The target is the 50S ribosomal protein L7Ae-like protein from a Bacillota bacterium: MAISGSECGTSLSVGTKQTKLAIEKGEAVKVFIAGDADAKLVEPIAELCRELGIPLVSVVSMRELGKACGIQVGAAAAAMVRK

The starting design is an 89-residue minibinder: SMSLKERIFERAEAILEEMGGERLARAFRRLKEQAKKAGYDFDEEEDEFDEADEQVLRNILEEAVEEAGQEELKEEIWEEIMDEVRELQ

The two are predicted to dock like this:
Amino acid sequence: MAISGSECGTSLSVGTKQTKLAIEKGEAVKVFIAGDADAKLVEPIAELCRELGIPLVSVVSMRELGKACGIQVGAAAAAMVRK
Amino acid sequence: SMSLKERIFERAEAILEEMGGERLARAFRRLKEQAKKAGYDFDEEEDEFDEADEQVLRNILEEAVEEAGQEELKEEIWEEIMDEVRELQ
Repeated sequence: MAISGSECGTSLSVGTKQTKLAIEKGEAVKVFIAGDADAKLVEPIAELCRELGIPLVSVVSMRELGKACGIQVGAAAAAMVRK
Repeated sequence: SMSLKERIFERAEAILEEMGGERLARAFRRLKEQAKKAGYDFDEEEDEFDEADEQVLRNILEEAVEEAGQEELKEEIWEEIMDEVRELQ
């Protein structure tokens, strides 16, 4: 799976803090979380997505999410944000 | 003046070079750049290096030691890095 931040006026923001901020600012159009990430880091993000109706996608692992974001570093969460 | 994040990542890189050599430090540096391009803000001014920041640093370290073939050093390096994190805060 590949996630592109350049399509249709969106970009990527990688990291649980950056993802949470994008959600809180109303900029996140889709959110991704990794299934092997620490629940303490990703559960608040999942709750916000449910509350705000933001599409949430689970990816099998932090390694796979990082790969989907085009990096070799694992990622616990990422947001597709409108530019 | 350098942000807390910048200082921690700089010190982490120095620890990696000291404990694992130039190849490990080079891998860490490259992976830091990938995280930066993906949106992680290394220049952010924060009072605390929190658990989310630690996860990013941990993930970069894990990939770096794997690339450098030095996975056996990972936990010892991580403890040295975390000692620095606690000292800088």

The site on the target includes V14 on a strand, the adjoining G15, and helical T16, K17 and Q18. It also takes in D38, L41, M62, R63 and a loop running from I71 to A76. All structures and outcomes here are computed predictions, and none comes from an experiment. Each variant makes replacements in the binder and is compared with the working design, the best so far.

## Positions 31, 50 and 66

What do L31→F/D50→N/E66→R do together? The modelled interface deteriorates sharply, and no reliable binding pose emerges. L31, in helix 2, lay against the target's Q72 and V73, while D50 in the loop and E66 in helix 3 formed salt bridges with the target's K17 and R63. Added bulk, a lost charge or a reversed charge could each be responsible.

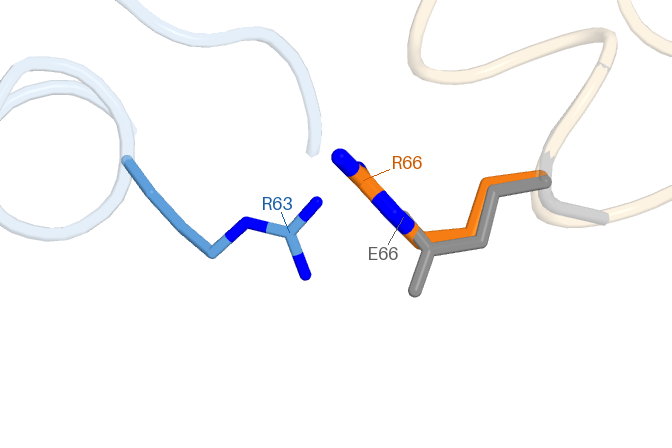
E66→R beside target R63, overlaid on the earlier pose, with the old side chain gray, the new one orange and the target's residues blue. Throughout, dashed lines are the polar contacts of just the one model drawn; the discussion ignores those that don't recur across predictions.

## Position 30

How does R30→A fare in helix 2? It brings a large deterioration in the modelled interface, leaving the pose uncertain. Arginine hydrogen-bonded to the target's Q72, and alanine has neither the reach nor the polar group to do so, which may explain the result.

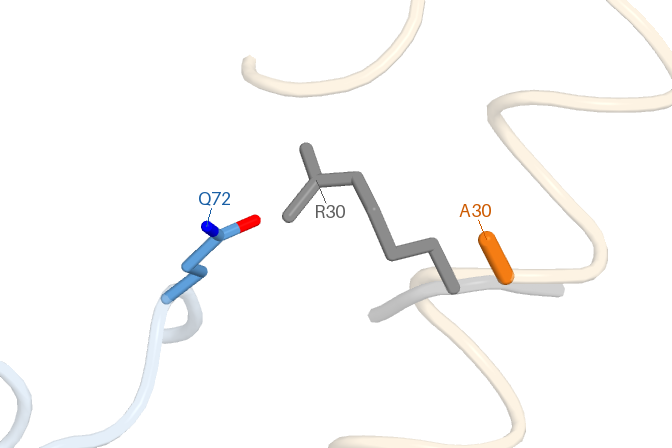
R30→A with target Q72.

## Position 67

What follows from E67→Q in helix 3? The modelled interface improves greatly, and the working design takes on Q67. Both side chains only graze the target's Q72, and the one new feature, binder E51 approaching the like-charged target D38, looks unhelpful. The contacts do not explain this gain.

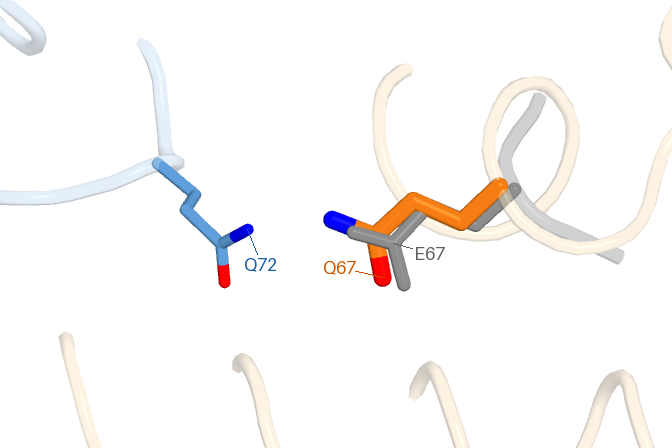
E67→Q with target Q72.

## Position 60

Does I60→M suit helix 3? With methionine the modelled interface deteriorates severely, and no dependable pose is found. Isoleucine rested against the target's V73. Methionine is also hydrophobic, but it is longer, unbranched and more flexible, so shape probably matters here.

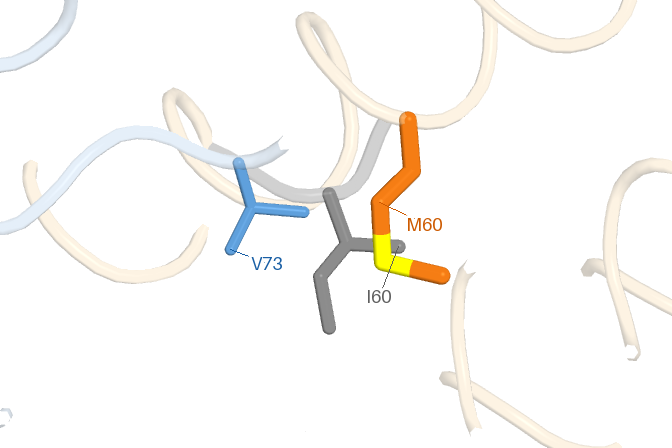
I60→M with target V73.

## Position 38

What happens with A38→T in helix 2? The modelled interface deteriorates greatly, and the binder's placement becomes unclear. Alanine nestled against the target's V14 and I71 and shared a backbone hydrogen bond with V14. Threonine's branched side chain may crowd this spot or strain the helix.

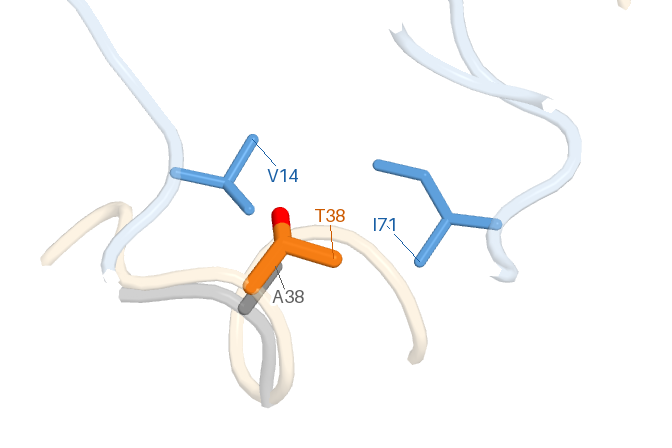
A38→T overlaid on the earlier pose, with target V14 and I71.

## Position 50

What does D50→N do by itself? Again the modelled interface deteriorates sharply, with no trustworthy pose. Asparagine keeps aspartate's size but lacks the charge for its salt bridge with the target's K17, so that charge appears important. This replacement could have sufficed to spoil the first variant, though that does not clear the other two.

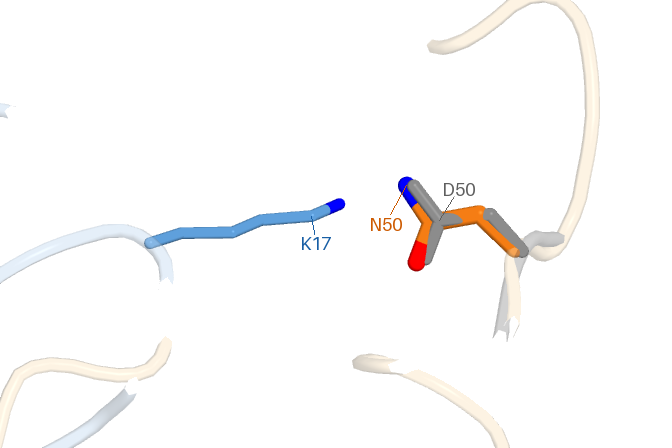
D50→N overlaid on the earlier pose, with target K17.

## Position 63

How does helix 3 take E63→I? The result is a steep deterioration of the modelled interface and an unresolved pose. Glutamate paired with the target's R63 and lay along its Q72. Isoleucine changes both charge and shape, branching close to the backbone, and this variant cannot separate the two effects.

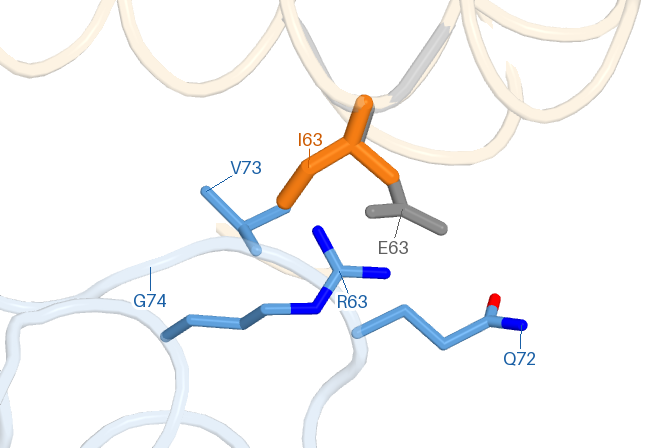
E63→I overlaid on the earlier pose, with target R63, Q72, V73 and G74.

## Position 39

What comes of G39→N in the loop after helix 2? The modelled interface improves, and N39 joins the working design. Like glycine, asparagine only brushes the target's V14 and Q18, while binder A38 loses its contacts with V14 and I71. The loop may settle differently, but no new contact accounts for the gain.

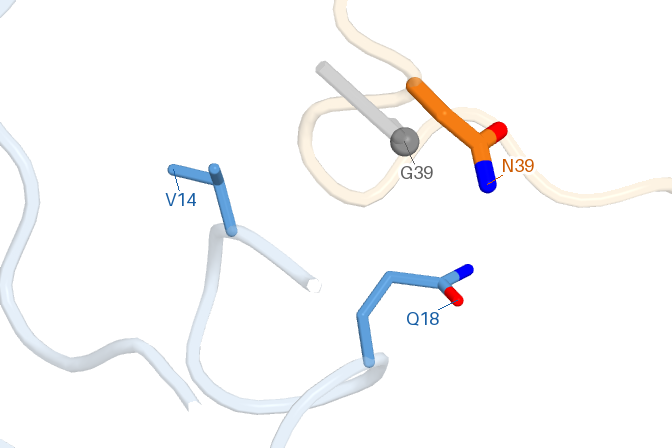
G39→N with target V14 and Q18.

## Position 45

Does E45→N, further along the loop, make a difference? The modelled interface is essentially unchanged, so E45 stays. Neither residue keeps a consistent contact with the target, which probably makes this charge dispensable.

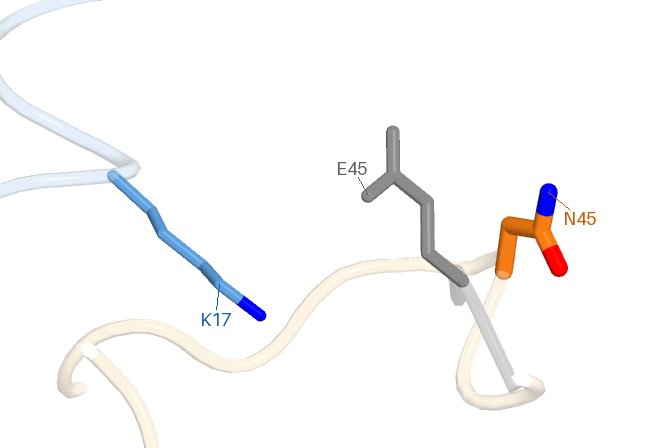
E45→N with target K17.

## Positions 31, 34 and 66

What is the effect of L31→N/Q34→W/E66→M? The modelled interface deteriorates heavily, and no credible pose remains. Binder Q34 hydrogen-bonded to both the side chain and backbone of the target's Q72, an arrangement bulky tryptophan is unlikely to copy. The variant also makes the hydrophobic position 31 polar and removes the charge facing target R63, so the blame cannot be assigned.

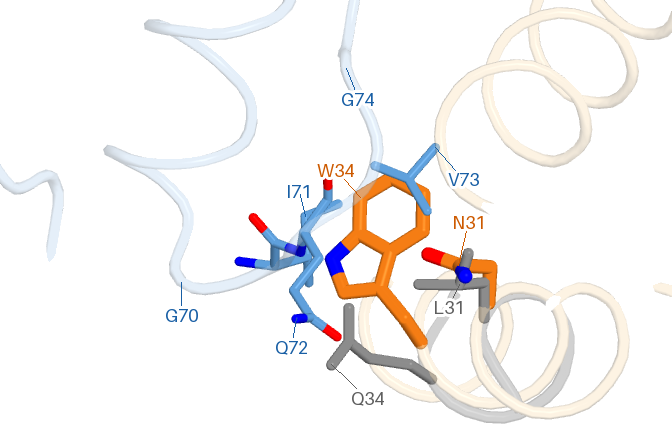
Q34→W/L31→N overlaid on the earlier pose, with the target's G70 through G74.

## Position 60 again

How does I60→V compare? The modelled interface holds about level, and I60 is retained. Valine still rests against the target's V73. Set beside methionine, this suggests a preference for a compact, branched hydrophobic side chain.

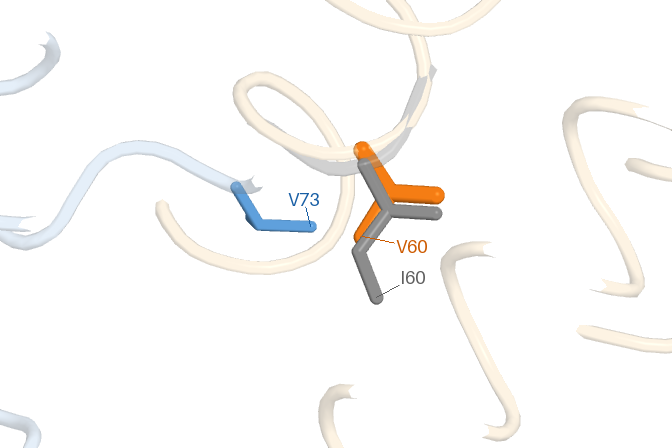
I60→V with target V73.

## Position 34

What does Q34→K do in helix 2? A large deterioration of the modelled interface follows, with the pose in doubt. Glutamine's amide can both donate and accept hydrogen bonds, which suits the target's Q72. Lysine can only donate and adds a charge, so it probably cannot preserve the pairing.

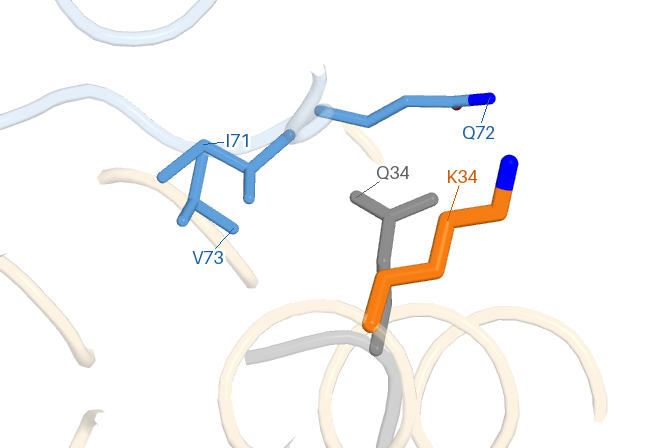
Q34→K with target I71, Q72 and V73.

## Positions 35, 51 and 63

Where do A35→V/E51→P/E63→M lead? The modelled interface improves, and all three enter the working design. V35 in helix 2 reaches the target's V73, where alanine had no lasting contact. In helix 3, P51 skims target L41, whereas glutamate skimmed both K40 and L41. M63 gives up the salt bridge with target R63 but still lies along Q72.

No single replacement can be credited. Still, that salt bridge is dispensable in this setting, so isoleucine's earlier trouble may have been its shape.

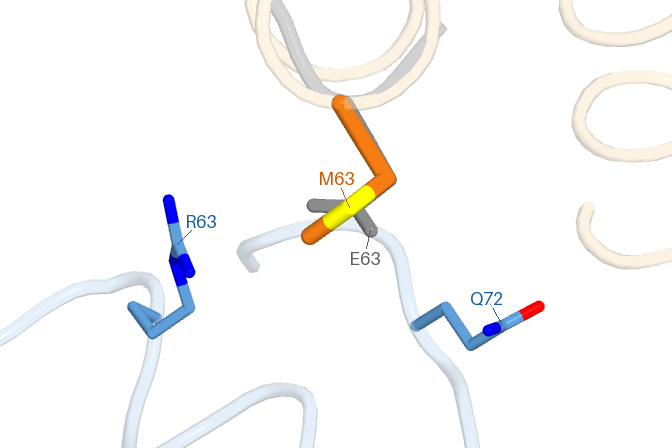
E63→M with target R63 and Q72.

## Position 5

What about K5→F in helix 1? The modelled interface barely shifts, and K5 remains. Lysine sat near the like-charged target K17, while phenylalanine makes no regular contact. Any relief from repulsion may be offset by binder D41 losing its backbone hydrogen bond with target V14.

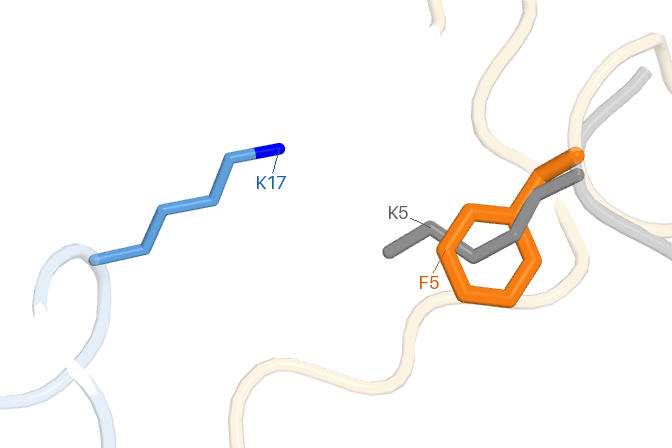
K5→F with target K17.

## Positions 34, 39 and 51

How do Q34→L/N39→G/P51→D turn out? The modelled interface deteriorates drastically, and no convincing pose appears. Leucine's side chain cannot hydrogen-bond to the target's Q72, glycine undoes an earlier gain, and aspartate returns a negative charge to the spot beside target L41. Losing Q34 is a plausible cause, given the lysine result, but it is not isolated here.

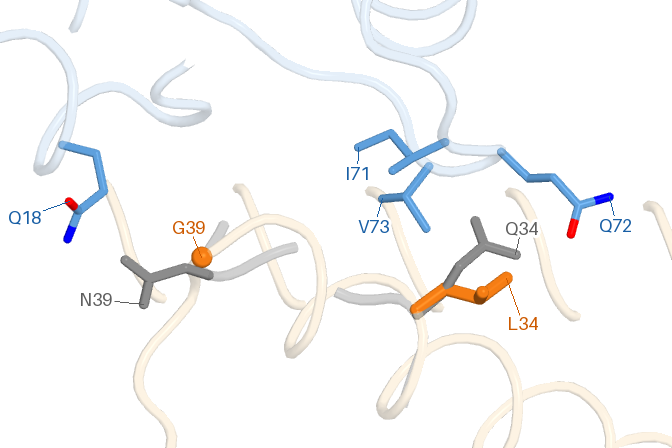
Q34→L/N39→G overlaid on the earlier pose, with target Q18, I71, Q72 and V73.

## Position 44

Does the loop respond to E44→P? There is little change in the modelled interface, so the working design keeps E44. Neither residue engages the target steadily. Binder F42 gains a backbone hydrogen bond to target Q18, without an evident benefit.

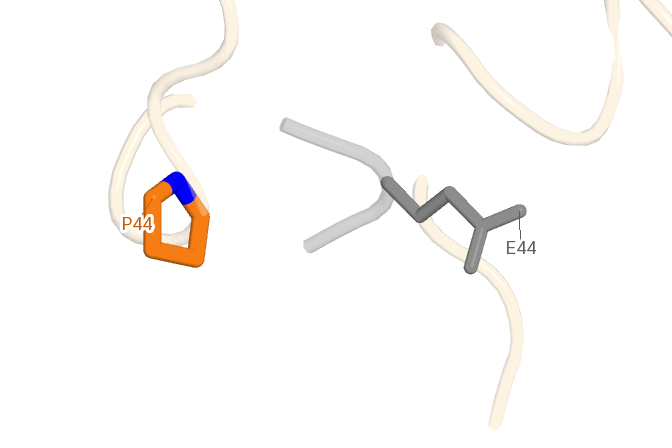
E44→P with the old binder overlaid on the new pose and no target residue near enough to draw.

## Position 52

What results from A52→L in helix 3? The modelled interface deteriorates greatly, and the pose cannot be trusted. Alanine sat against the target's K17, the lysine that several binder carboxylates pair with. Leucine may be too large for that space.

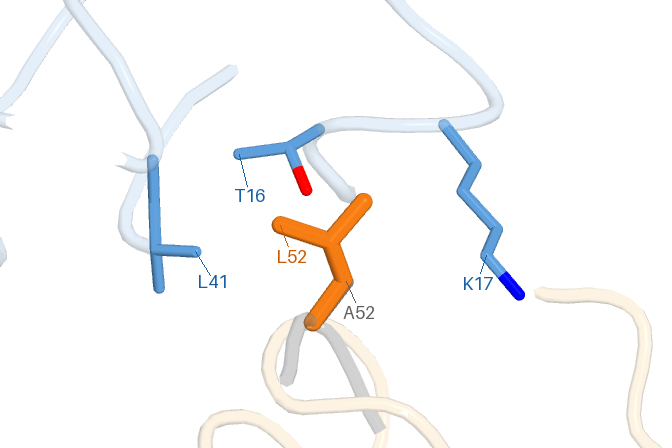
A52→L with target T16, K17 and L41.

## Positions 31, 39 and 40

What do L31→Y/N39→D/Y40→Q produce? The modelled interface deteriorates, and the replacements are dropped. Y31 still lies against the target's Q72 and V73, and D39 grazes V14 but no longer Q18. In the loop, Y40 had contacted target V14, G15, I71, V73, G74 and A75 and hydrogen-bonded to the G74 backbone; glutamine holds none of these.

Binder D41 also loses its backbone bond to V14, while M63 gains contact with V73. Removing the aromatic ring is the likeliest cause, although it is not tested alone.

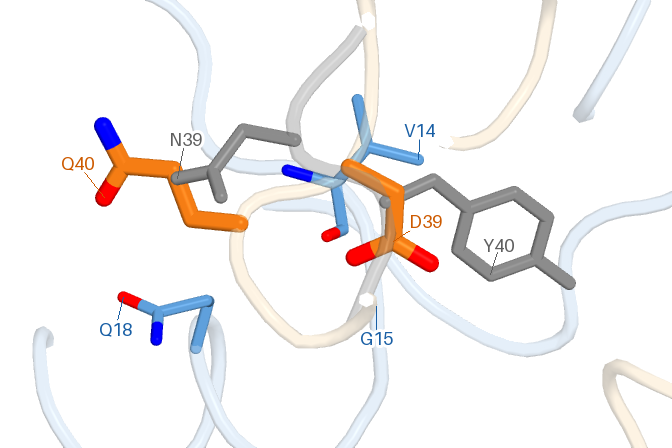
Y40→Q/N39→D with the old binder overlaid on the new pose, beside target V14, G15 and Q18.

## The resulting design

The best design overall carries A35→V/G39→N/E51→P/E63→M/E67→Q, and its modelled interface is confidently predicted and greatly improved over the start: SMSLKERIFERAEAILEEMGGERLARAFRRLKEQVKKANYDFDEEEDEFDPADEQVLRNILEMAVEQAGQEELKEEIWEEIMDEVRELQ

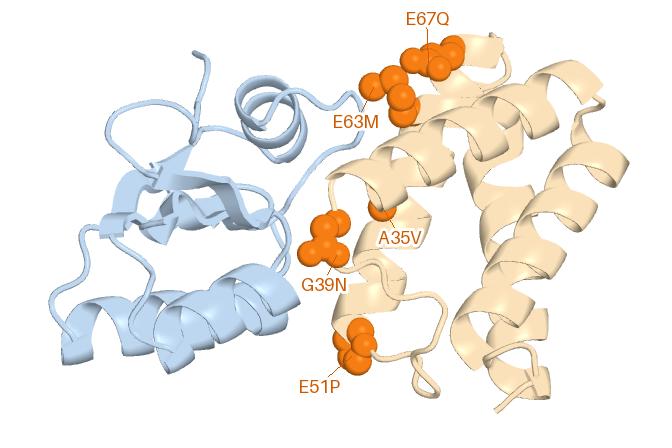
The whole final complex, with the target pale blue, the binder pale orange and the side chains that differ from the start as orange spheres.

## What this target wants

Around the target's K17, the predictions favor negative charge from binder E46, D50 and D53, with D50 directly tested, and a small alanine at 52. At the target's Q72, they favor the hydrogen bonds of binder R30 and Q34, with L31 and M63 alongside. Target V73 takes hydrophobic contact from L31, V35 and either isoleucine or valine at 60.

In the binder's loop, Y40 bridges the target's V14 and its I71–A75 segment, while D41 hydrogen-bonds to the backbone at V14 and T16 to Q18. Binder Q55 against L41 and M62, N59 at G74, and E66 paired with R63 complete the modelled interface, though none is tested alone. Q67 and N39 are favored for reasons the contacts do not reveal.

The predictions argue against enlarging A38 or A52, neutralizing D50, removing the polar groups of R30 or Q34, and placing lysine at 34, methionine at 60 or isoleucine at 63. Losing the ring at 40 is probably also costly, whereas positions 5, 44 and 45 appear tolerant of the replacements tried.